Biochemist: The target is the lysozyme inhibitor LprI-like N-terminal domain-containing protein from Maritimibacter: MMRFLIASFCLLATPAVAQDLTYDFAHSRDCIAATDDWFEKLQCIGTSANRCMEDTEGGYSTVGTGACIWAEYEDWDAELNALYGPLRERLANDDKVNEMPVSTSDALRDAQRAWIPWRDAACAFERSKWGGGTGGGPAEAGCLMQMTAERALSLRNELEFH

The starting nanobody, numbered sequentially, is: QVQLVETGGGLVQAGGSLRLSCAASGNIFDTYRMGWYRQAPGKQRELVAAIYGNDFRLYADSVQGRFTISRDNAKNAVYLQMNSLTPEDTAVYFCNARSRSGGRTADGQSYWGQGTQVTVSS

The predicted pose of the binder on its target:
Amino acid sequence: MMRFLIASFCLLATPAVAQDLTYDFAHSRDCIAATDDWFEKLQCIGTSANRCMEDTEGGYSTVGTGACIWAEYEDWDAELNALYGPLRERLANDDKVNEMPVSTSDALRDAQRAWIPWRDAACAFERSKWGGGTGGGPAEAGCLMQMTAERALSLRNELEFH
Amino acid sequence: QVQLVETGGGLVQAGGSLRLSCAASGNIFDTYRMGWYRQAPGKQRELVAAIYGNDFRLYADSVQGRFTISRDNAKNAVYLQMNSLTPEDTAVYFCNARSRSGGRTADGQSYWGQGTQVTVSS
């Protein structure tokens, strides 16, 4: 008794852009390095994500847009983390040398601890404006990228000044 | 104070196209989001298209592939190209801009235009 199996060709949709991004953080880094003006630096945020969308097949689809933004967010998160430790250490040393009655290093730690959940809530609020539509994910990612980059640039400015 | 003025609305047949323009007067030095909302009779206002930060663009699912948002920084203006229009696109369209307050993205102020009517006949 032989059963005919109808072979359904299930075409697995490859993730449209996550595995094949043409992405380079240097676009944002170089934009920032080209100016000393704070507000001009802020306008550089997202430059690498935008180039990724232009350069990646399917980059302007909702999935591609989200993936390109997320890639730049991860680079800004890495920058923020790389800046935080050295800045904490610099402030702790300065506190000791200057006999500060209040730890500026601990104040930074406490500010960062408060900032993270505030950023996450603010970006969830931005996502909510898309009413559960597919634009919500990329909008949340864009908010996270923007706020994390702003914070990283602020900490870099503190570290370079001190 | 920032003022937003929409133009380009009107009556169009189904399948047709319109281009909306939104000109900003005043200082939007640090725009977080510029975009278009619409409100159909008896419905809530919905976000239709937006440009965030450094020019990434998002669209409501109902208009994806038919509408294109763009920006001209020299003119301080935002555009909405609307193609393949259907009667369900009939609404008042509002331009919206959200600036950052003191450089903080989430604390910015929202600015609204007065709206422009788009009517799509079958």

Structural biologist: Every structure and effect here is a computed prediction, untested by experiment.

Biochemist: What does F29Y/R98N do?

Structural biologist: The binder's Phe29, in CDR1, grazes target Gln43. Its Arg98, in CDR3, forms a salt bridge with target Glu126 but lies near the like-charged Lys129. Predicted affinity increases, making this the parent sequence. Tyr29 still grazes Gln43, Asn98 brushes Lys129, and binder Leu47 now packs against that lysine. Relieving repulsion may outweigh losing the bridge, though neither substitution is isolated.

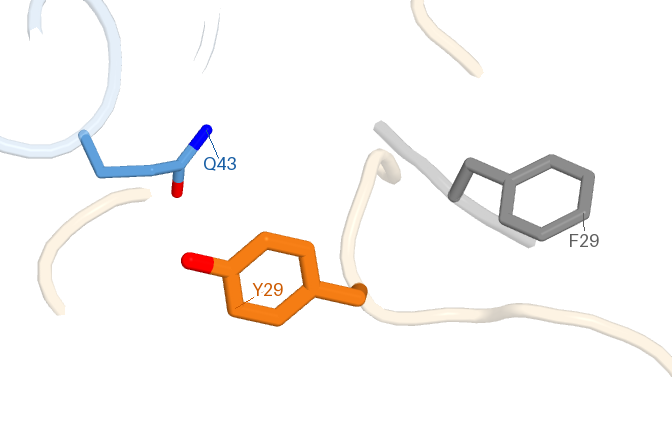
F29Y near target Gln43, with the old binder overlaid on the new pose, the old side chain gray, the new orange and target residues blue. Here and below, any dashes link polar atoms that lie close in one sampled model; the text goes by what most predictions agree on, which may be fewer bonds.

Biochemist: And N54D/F56I, in CDR2?

Structural biologist: Asn54 rests on target Gly46 and hydrogen-bonds to the Ile45 backbone and, through its own backbone, to Asn50. Phe56 lies against target Met53, Ile69 and Gly142. Predicted binding is reduced. Asp54 merely skims Asn50, and Ile56 loses Gly142, perhaps filling the hydrophobic patch less well than a ring.

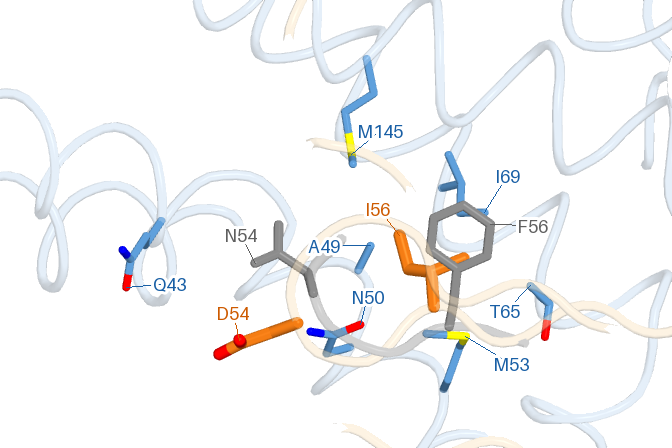
N54D/F56I with target Asn50, Met53 and Ile69.

Biochemist: What about Y52W/R100S?

Structural biologist: Tyr52, in CDR2, packs against and hydrogen-bonds to target Glu126 and Trp130. Arg100, in CDR3, lightly touches target Leu42, Gln43, Gln146 and Glu150. The predicted effect is strongly negative, and the complex cannot be modelled reliably. Tryptophan is bulkier and lacks the hydroxyl, but losing the arginine may also matter.

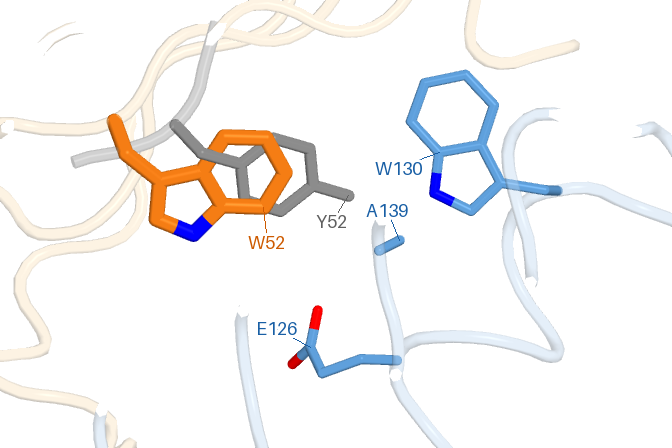
Y52W with target Glu126, Trp130 and Ala139.

Biochemist: Suppose Y52W is paired differently, as Y52W/N54I?

Structural biologist: That replaces the same tyrosine along with the asparagine contacting target Ile45, Gly46 and Asn50. Predicted affinity decreases sharply, again without a trustworthy pose. The shared tryptophan is the natural suspect, though it never appears alone.

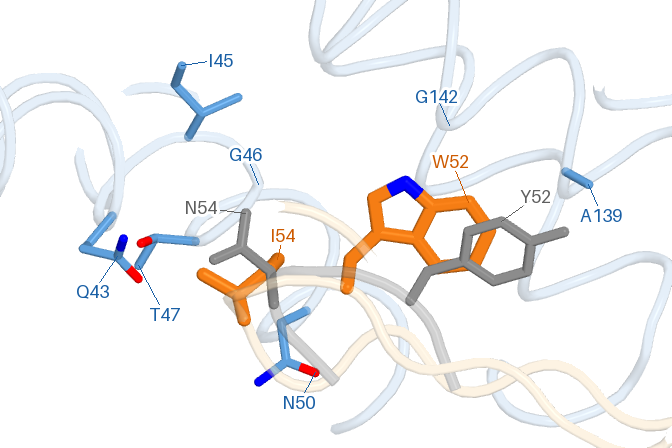
Y52W/N54I with target Ile45, Gly46, Asn50 and Ala139.

Biochemist: How does Y29I/R104G fare?

Structural biologist: Tyr29 only grazes target Gln43, and Arg104, in CDR3, has no consistent partner. Predicted binding is essentially unchanged, so the parent sequence stays. Neither replacement makes a lasting contact, suggesting these side chains contribute little here.

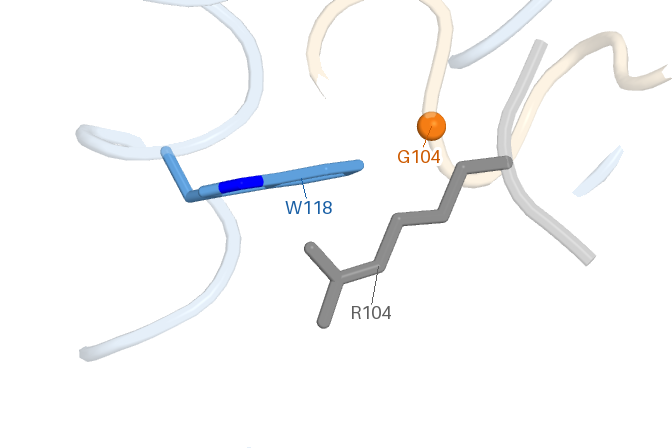
R104G with target Trp118.

Biochemist: What happens with L58Q/A106V?

Structural biologist: Leu58, in CDR2, nestles against target Trp130, Pro138 and Ala139, while Ala106, in CDR3, rests on target Ala122. Predicted binding is greatly reduced, and no dependable pose emerges. A polar amide probably suits the leucine's nonpolar surroundings poorly, although valine could also crowd its site.

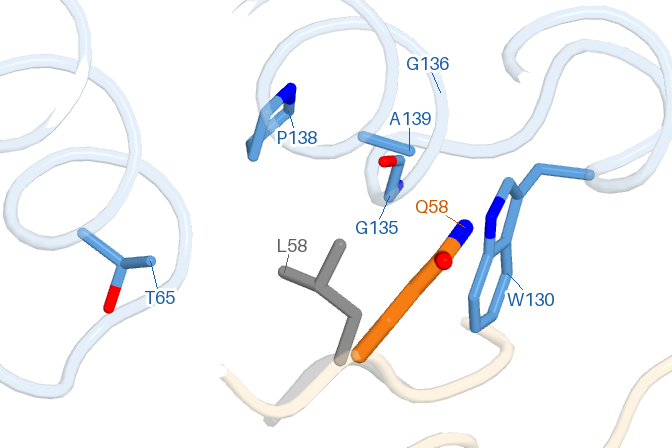
L58Q overlaid on the earlier design's pose, with target Trp130, Pro138 and Ala139.

Biochemist: And R33H/A50F?

Structural biologist: Arg33, in CDR1, forms a salt bridge with target Glu126, close to Lys129. Ala50, in CDR2, sits against target Trp130. The predicted effect is negative. His33 finds no stable partner, and although Phe50 still meets Trp130, binder Tyr52 loses its hold on Glu126. The missing bridge or the bulkier ring could each unsettle this cluster.

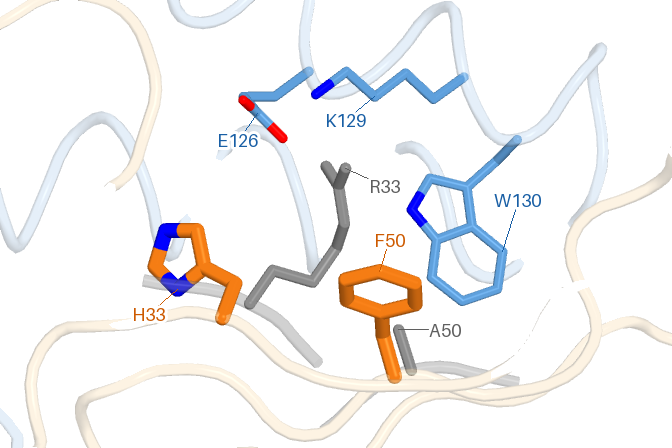
R33H/A50F with target Glu126, Lys129 and Trp130.

Biochemist: What does L58F/R100L give?

Structural biologist: It replaces the leucine on target Trp130, Pro138 and Ala139, and the arginine loosely neighboring target Glu150. Predicted affinity decreases substantially. Phe58 keeps the leucine's partners and adds target Thr65 and Ile69, while Leu100 makes no persistent contact. The extra packing doesn't explain the drop. Possibly the ring strains the fit, or this acidic target favors arginine's charge.

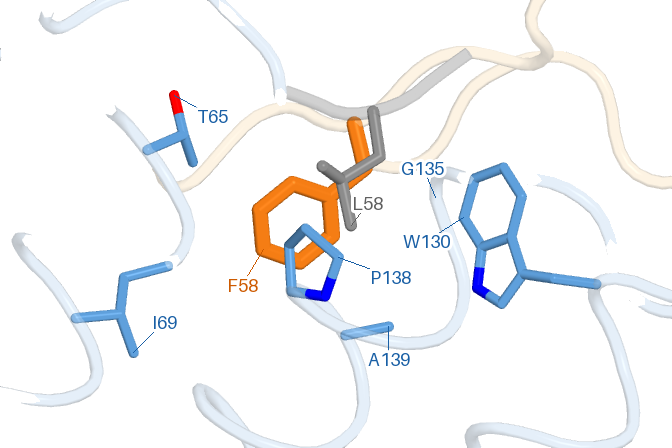
L58F with target Thr65, Ile69, Trp130, Pro138 and Ala139.

Biochemist: What about T105D/A106G, in CDR3?

Structural biologist: Thr105 has no regular contact in this parent sequence, and Ala106 leans on target Ala122. Predicted binding is reduced. Neither new residue engages the target. Glycine gives up the methyl group's packing and may loosen the loop, while aspartate adds a possibly unwelcome charge.

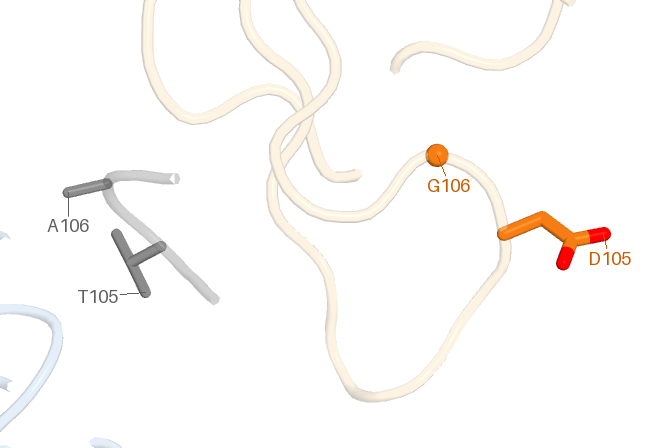
T105D/A106G, with the old binder overlaid on the new pose and no target residue near enough to draw.

Biochemist: And two glutamates, A50E/R100E?

Structural biologist: Ala50 lies on target Trp130, and Arg100 skims the region around target Gln146 and Glu150. The predicted effect is negative, and large. Glu50 still touches Trp130, Glu100 has no steady partner, and binder Tyr52 loses target Glu126. Repulsion from the target's glutamates is plausible. Phe50 also came with that lost tyrosine contact, so size at position 50 may matter too.

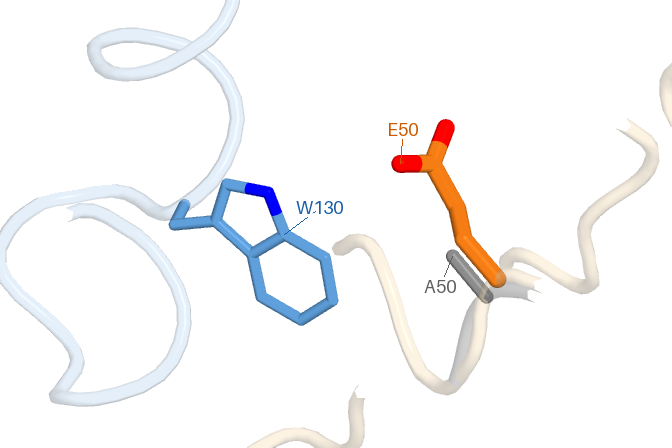
A50E with target Trp130.

Biochemist: How about R33N/N54D?

Structural biologist: Arg33 supplies the bridge to target Glu126, and Asn54 contacts target Ile45, Gly46 and Asn50. Predicted affinity decreases. The pose shifts, Asn33 holds nothing, Asp54 just brushes target Gln43, and binder Phe56 leaves target Met53. Both substitutions make the binder more negative, which probably suits this surface poorly.

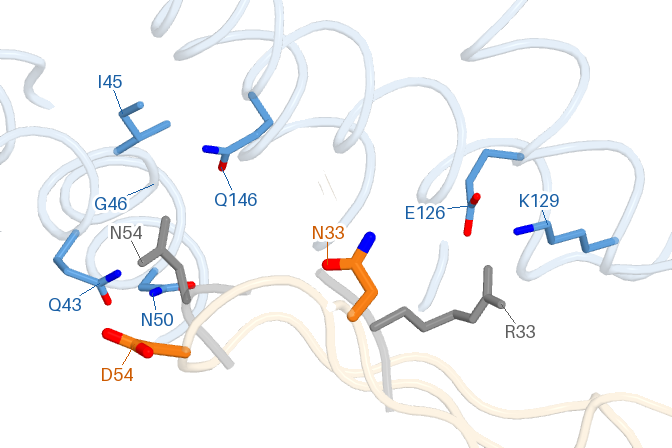
R33N/N54D with target Gln43, Asn50, Glu126 and Lys129.

Biochemist: What does G53K/N54A do in CDR2?

Structural biologist: Gly53 has no stable contact, while Asn54 has its links to target Ile45, Gly46 and Asn50. Predicted binding is improved, and this mutant becomes the parent sequence. Ala54 keeps only the backbone hydrogen bond to Asn50, so the amide appears dispensable. Lys53 lightly touches target Gln43, Gln146 and Glu150. Its charge may complement that glutamate, but the two substitutions can't be separated.

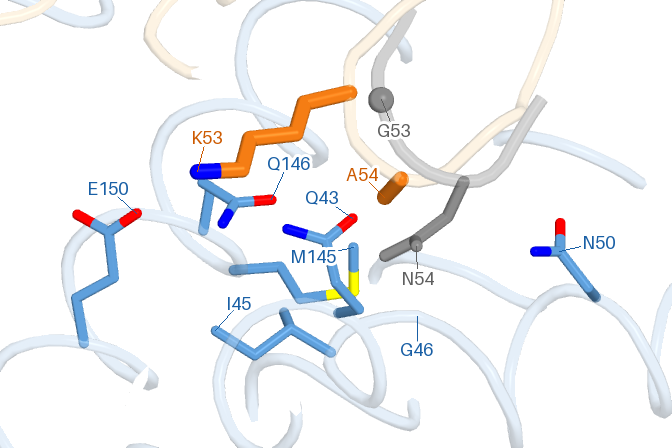
G53K/N54A with target Gln43, Asn50, Gln146 and Glu150.

Biochemist: And Y52R/N98Y on that background?

Structural biologist: Tyr52 hydrogen-bonds to target Glu126 and Trp130 and packs against the glutamate. Asn98 now has no consistent contact. Predicted affinity decreases steeply, leaving no credible pose. Every mutant replacing Tyr52 behaves this way, suggesting its ring and hydroxyl matter more than a positive charge there, though Tyr98 may contribute.

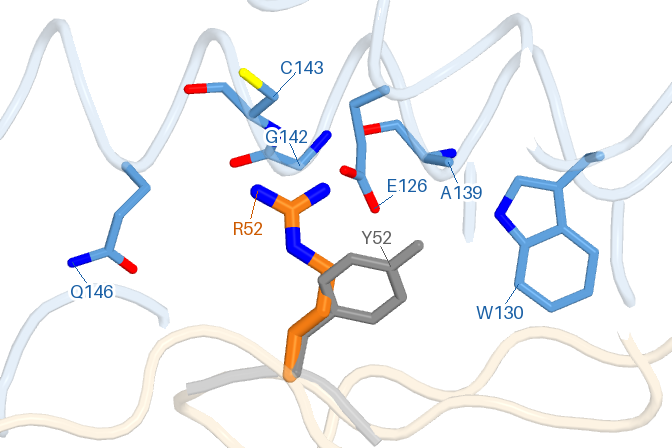
Y52R overlaid on the earlier design's pose, with target Glu126, Trp130 and Gln146.

Biochemist: What about A54L/N98D?

Structural biologist: Ala54 has its backbone bond to target Asn50, and Asn98 is unengaged. The predicted effect is negative. Leu54 keeps that bond and adds packing with target Ile45, Met145 and Gln146. Asp98 forms a salt bridge with target Lys129 but approaches Glu126, mirroring the original arginine's conflict. A neutral residue may fit best beside these opposite charges, although leucine could also be too large.

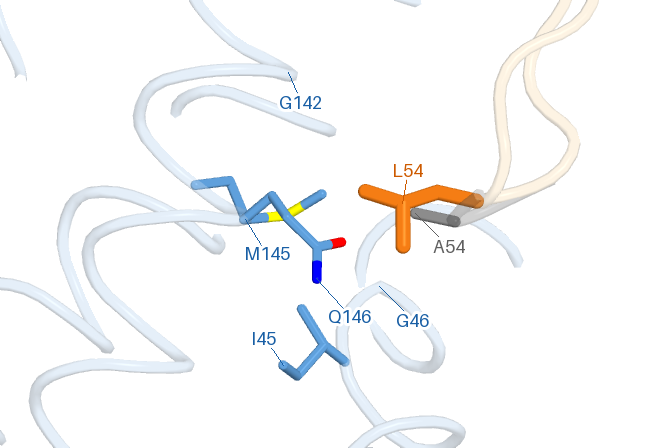
A54L with target Ile45, Met145 and Gln146.

Biochemist: How does S101I/R104G fare, in CDR3?

Structural biologist: Neither Ser101 nor Arg104 holds a lasting contact. Predicted affinity increases, and the parent sequence takes both substitutions. Ile101 packs against target Gln146 and Met147, while Gly104 grazes target Phe125. R104G also appears in the neutral Y29I/R104G mutant, so the new hydrophobic packing is the likelier cause, though the backgrounds differ.

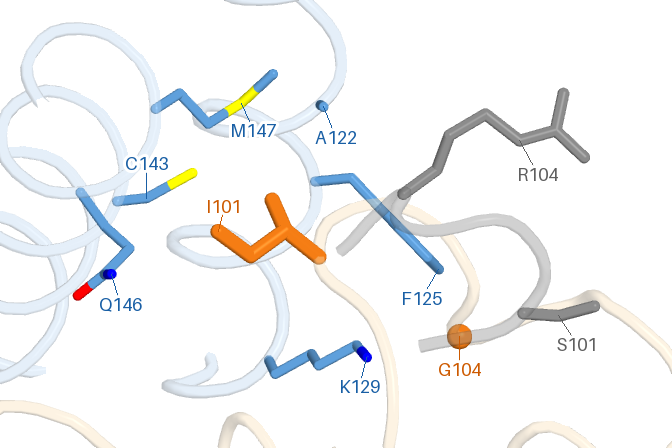
S101I/R104G, with the old binder overlaid on the new pose, near target Phe125, Gln146 and Met147.

Biochemist: And prolines in that loop, S99P/G103P?

Structural biologist: Ser99 and Gly103 both lack regular target contacts. Predicted binding stays about the same, and the parent sequence is kept. Pro99 remains unengaged, while Pro103 settles against target Phe125. The loop seems to tolerate the stiffening, but the added contact brings no evident gain.

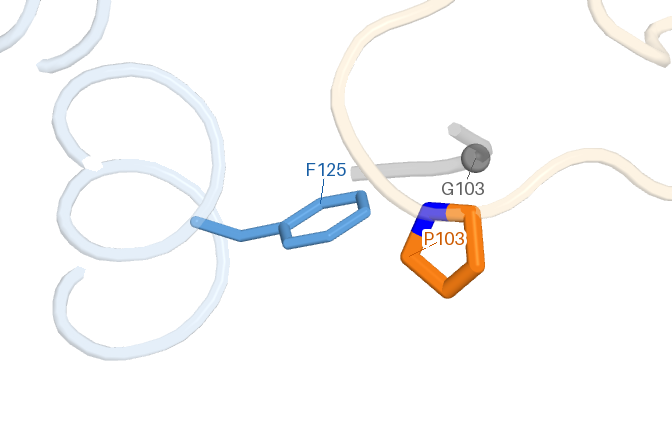
G103P with target Phe125.

Biochemist: Which design comes out best overall?

Structural biologist: The one carrying F29Y/G53K/N54A/R98N/S101I/R104G. Its interface is modelled with confidence, and predicted binding is greatly improved over the start.

Its sequence is: QVQLVETGGGLVQAGGSLRLSCAASGNIYDTYRMGWYRQAPGKQRELVAAIYKADFRLYADSVQGRFTISRDNAKNAVYLQMNSLTPEDTAVYFCNANSRIGGGTADGQSYWGQGTQVTVSS

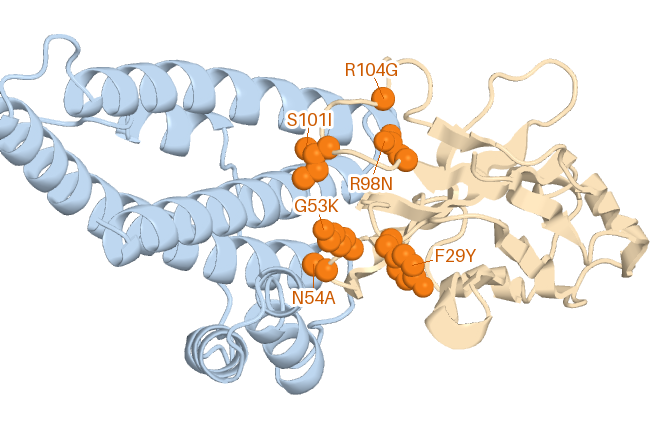
The whole final complex, with the target pale blue, the binder pale orange and side chains differing from the start as orange spheres.

Biochemist: So what does this target want from a binder?

Structural biologist: The predictions favor close-fitting nonpolar side chains around target Trp130: framework Leu47, a small Ala50, and Leu58, which also covers target Pro138 and Ala139. Binder Tyr52 hydrogen-bonds to that tryptophan and appears especially hard to replace. The aromatic Phe56 suits target Met53, Ile69 and Gly142, and the hydrophobic Ile101 suits target Gln146 and Met147.

Among the polar contacts, binder Arg33 pairs with target Glu126, and framework Asp61 hydrogen-bonds to target Thr134. Binder Tyr32 packs against target Glu126 and Gln146 and hydrogen-bonds to the Cys143 backbone. The modelled preferences also include lysine at binder position 53 together with alanine at 54, a neutral asparagine at 98, and keeping Arg100, since every mutant without it fares far worse despite its light contacts.

Substitutions come in pairs, so individual assignments remain inferences. Still, the predictions disfavor replacing binder Tyr52, Arg33 or Leu58, enlarging Ala50, and adding acidic residues to the binding loops. They also suggest that extra contacts alone are not enough, since fit and charge have to suit the site.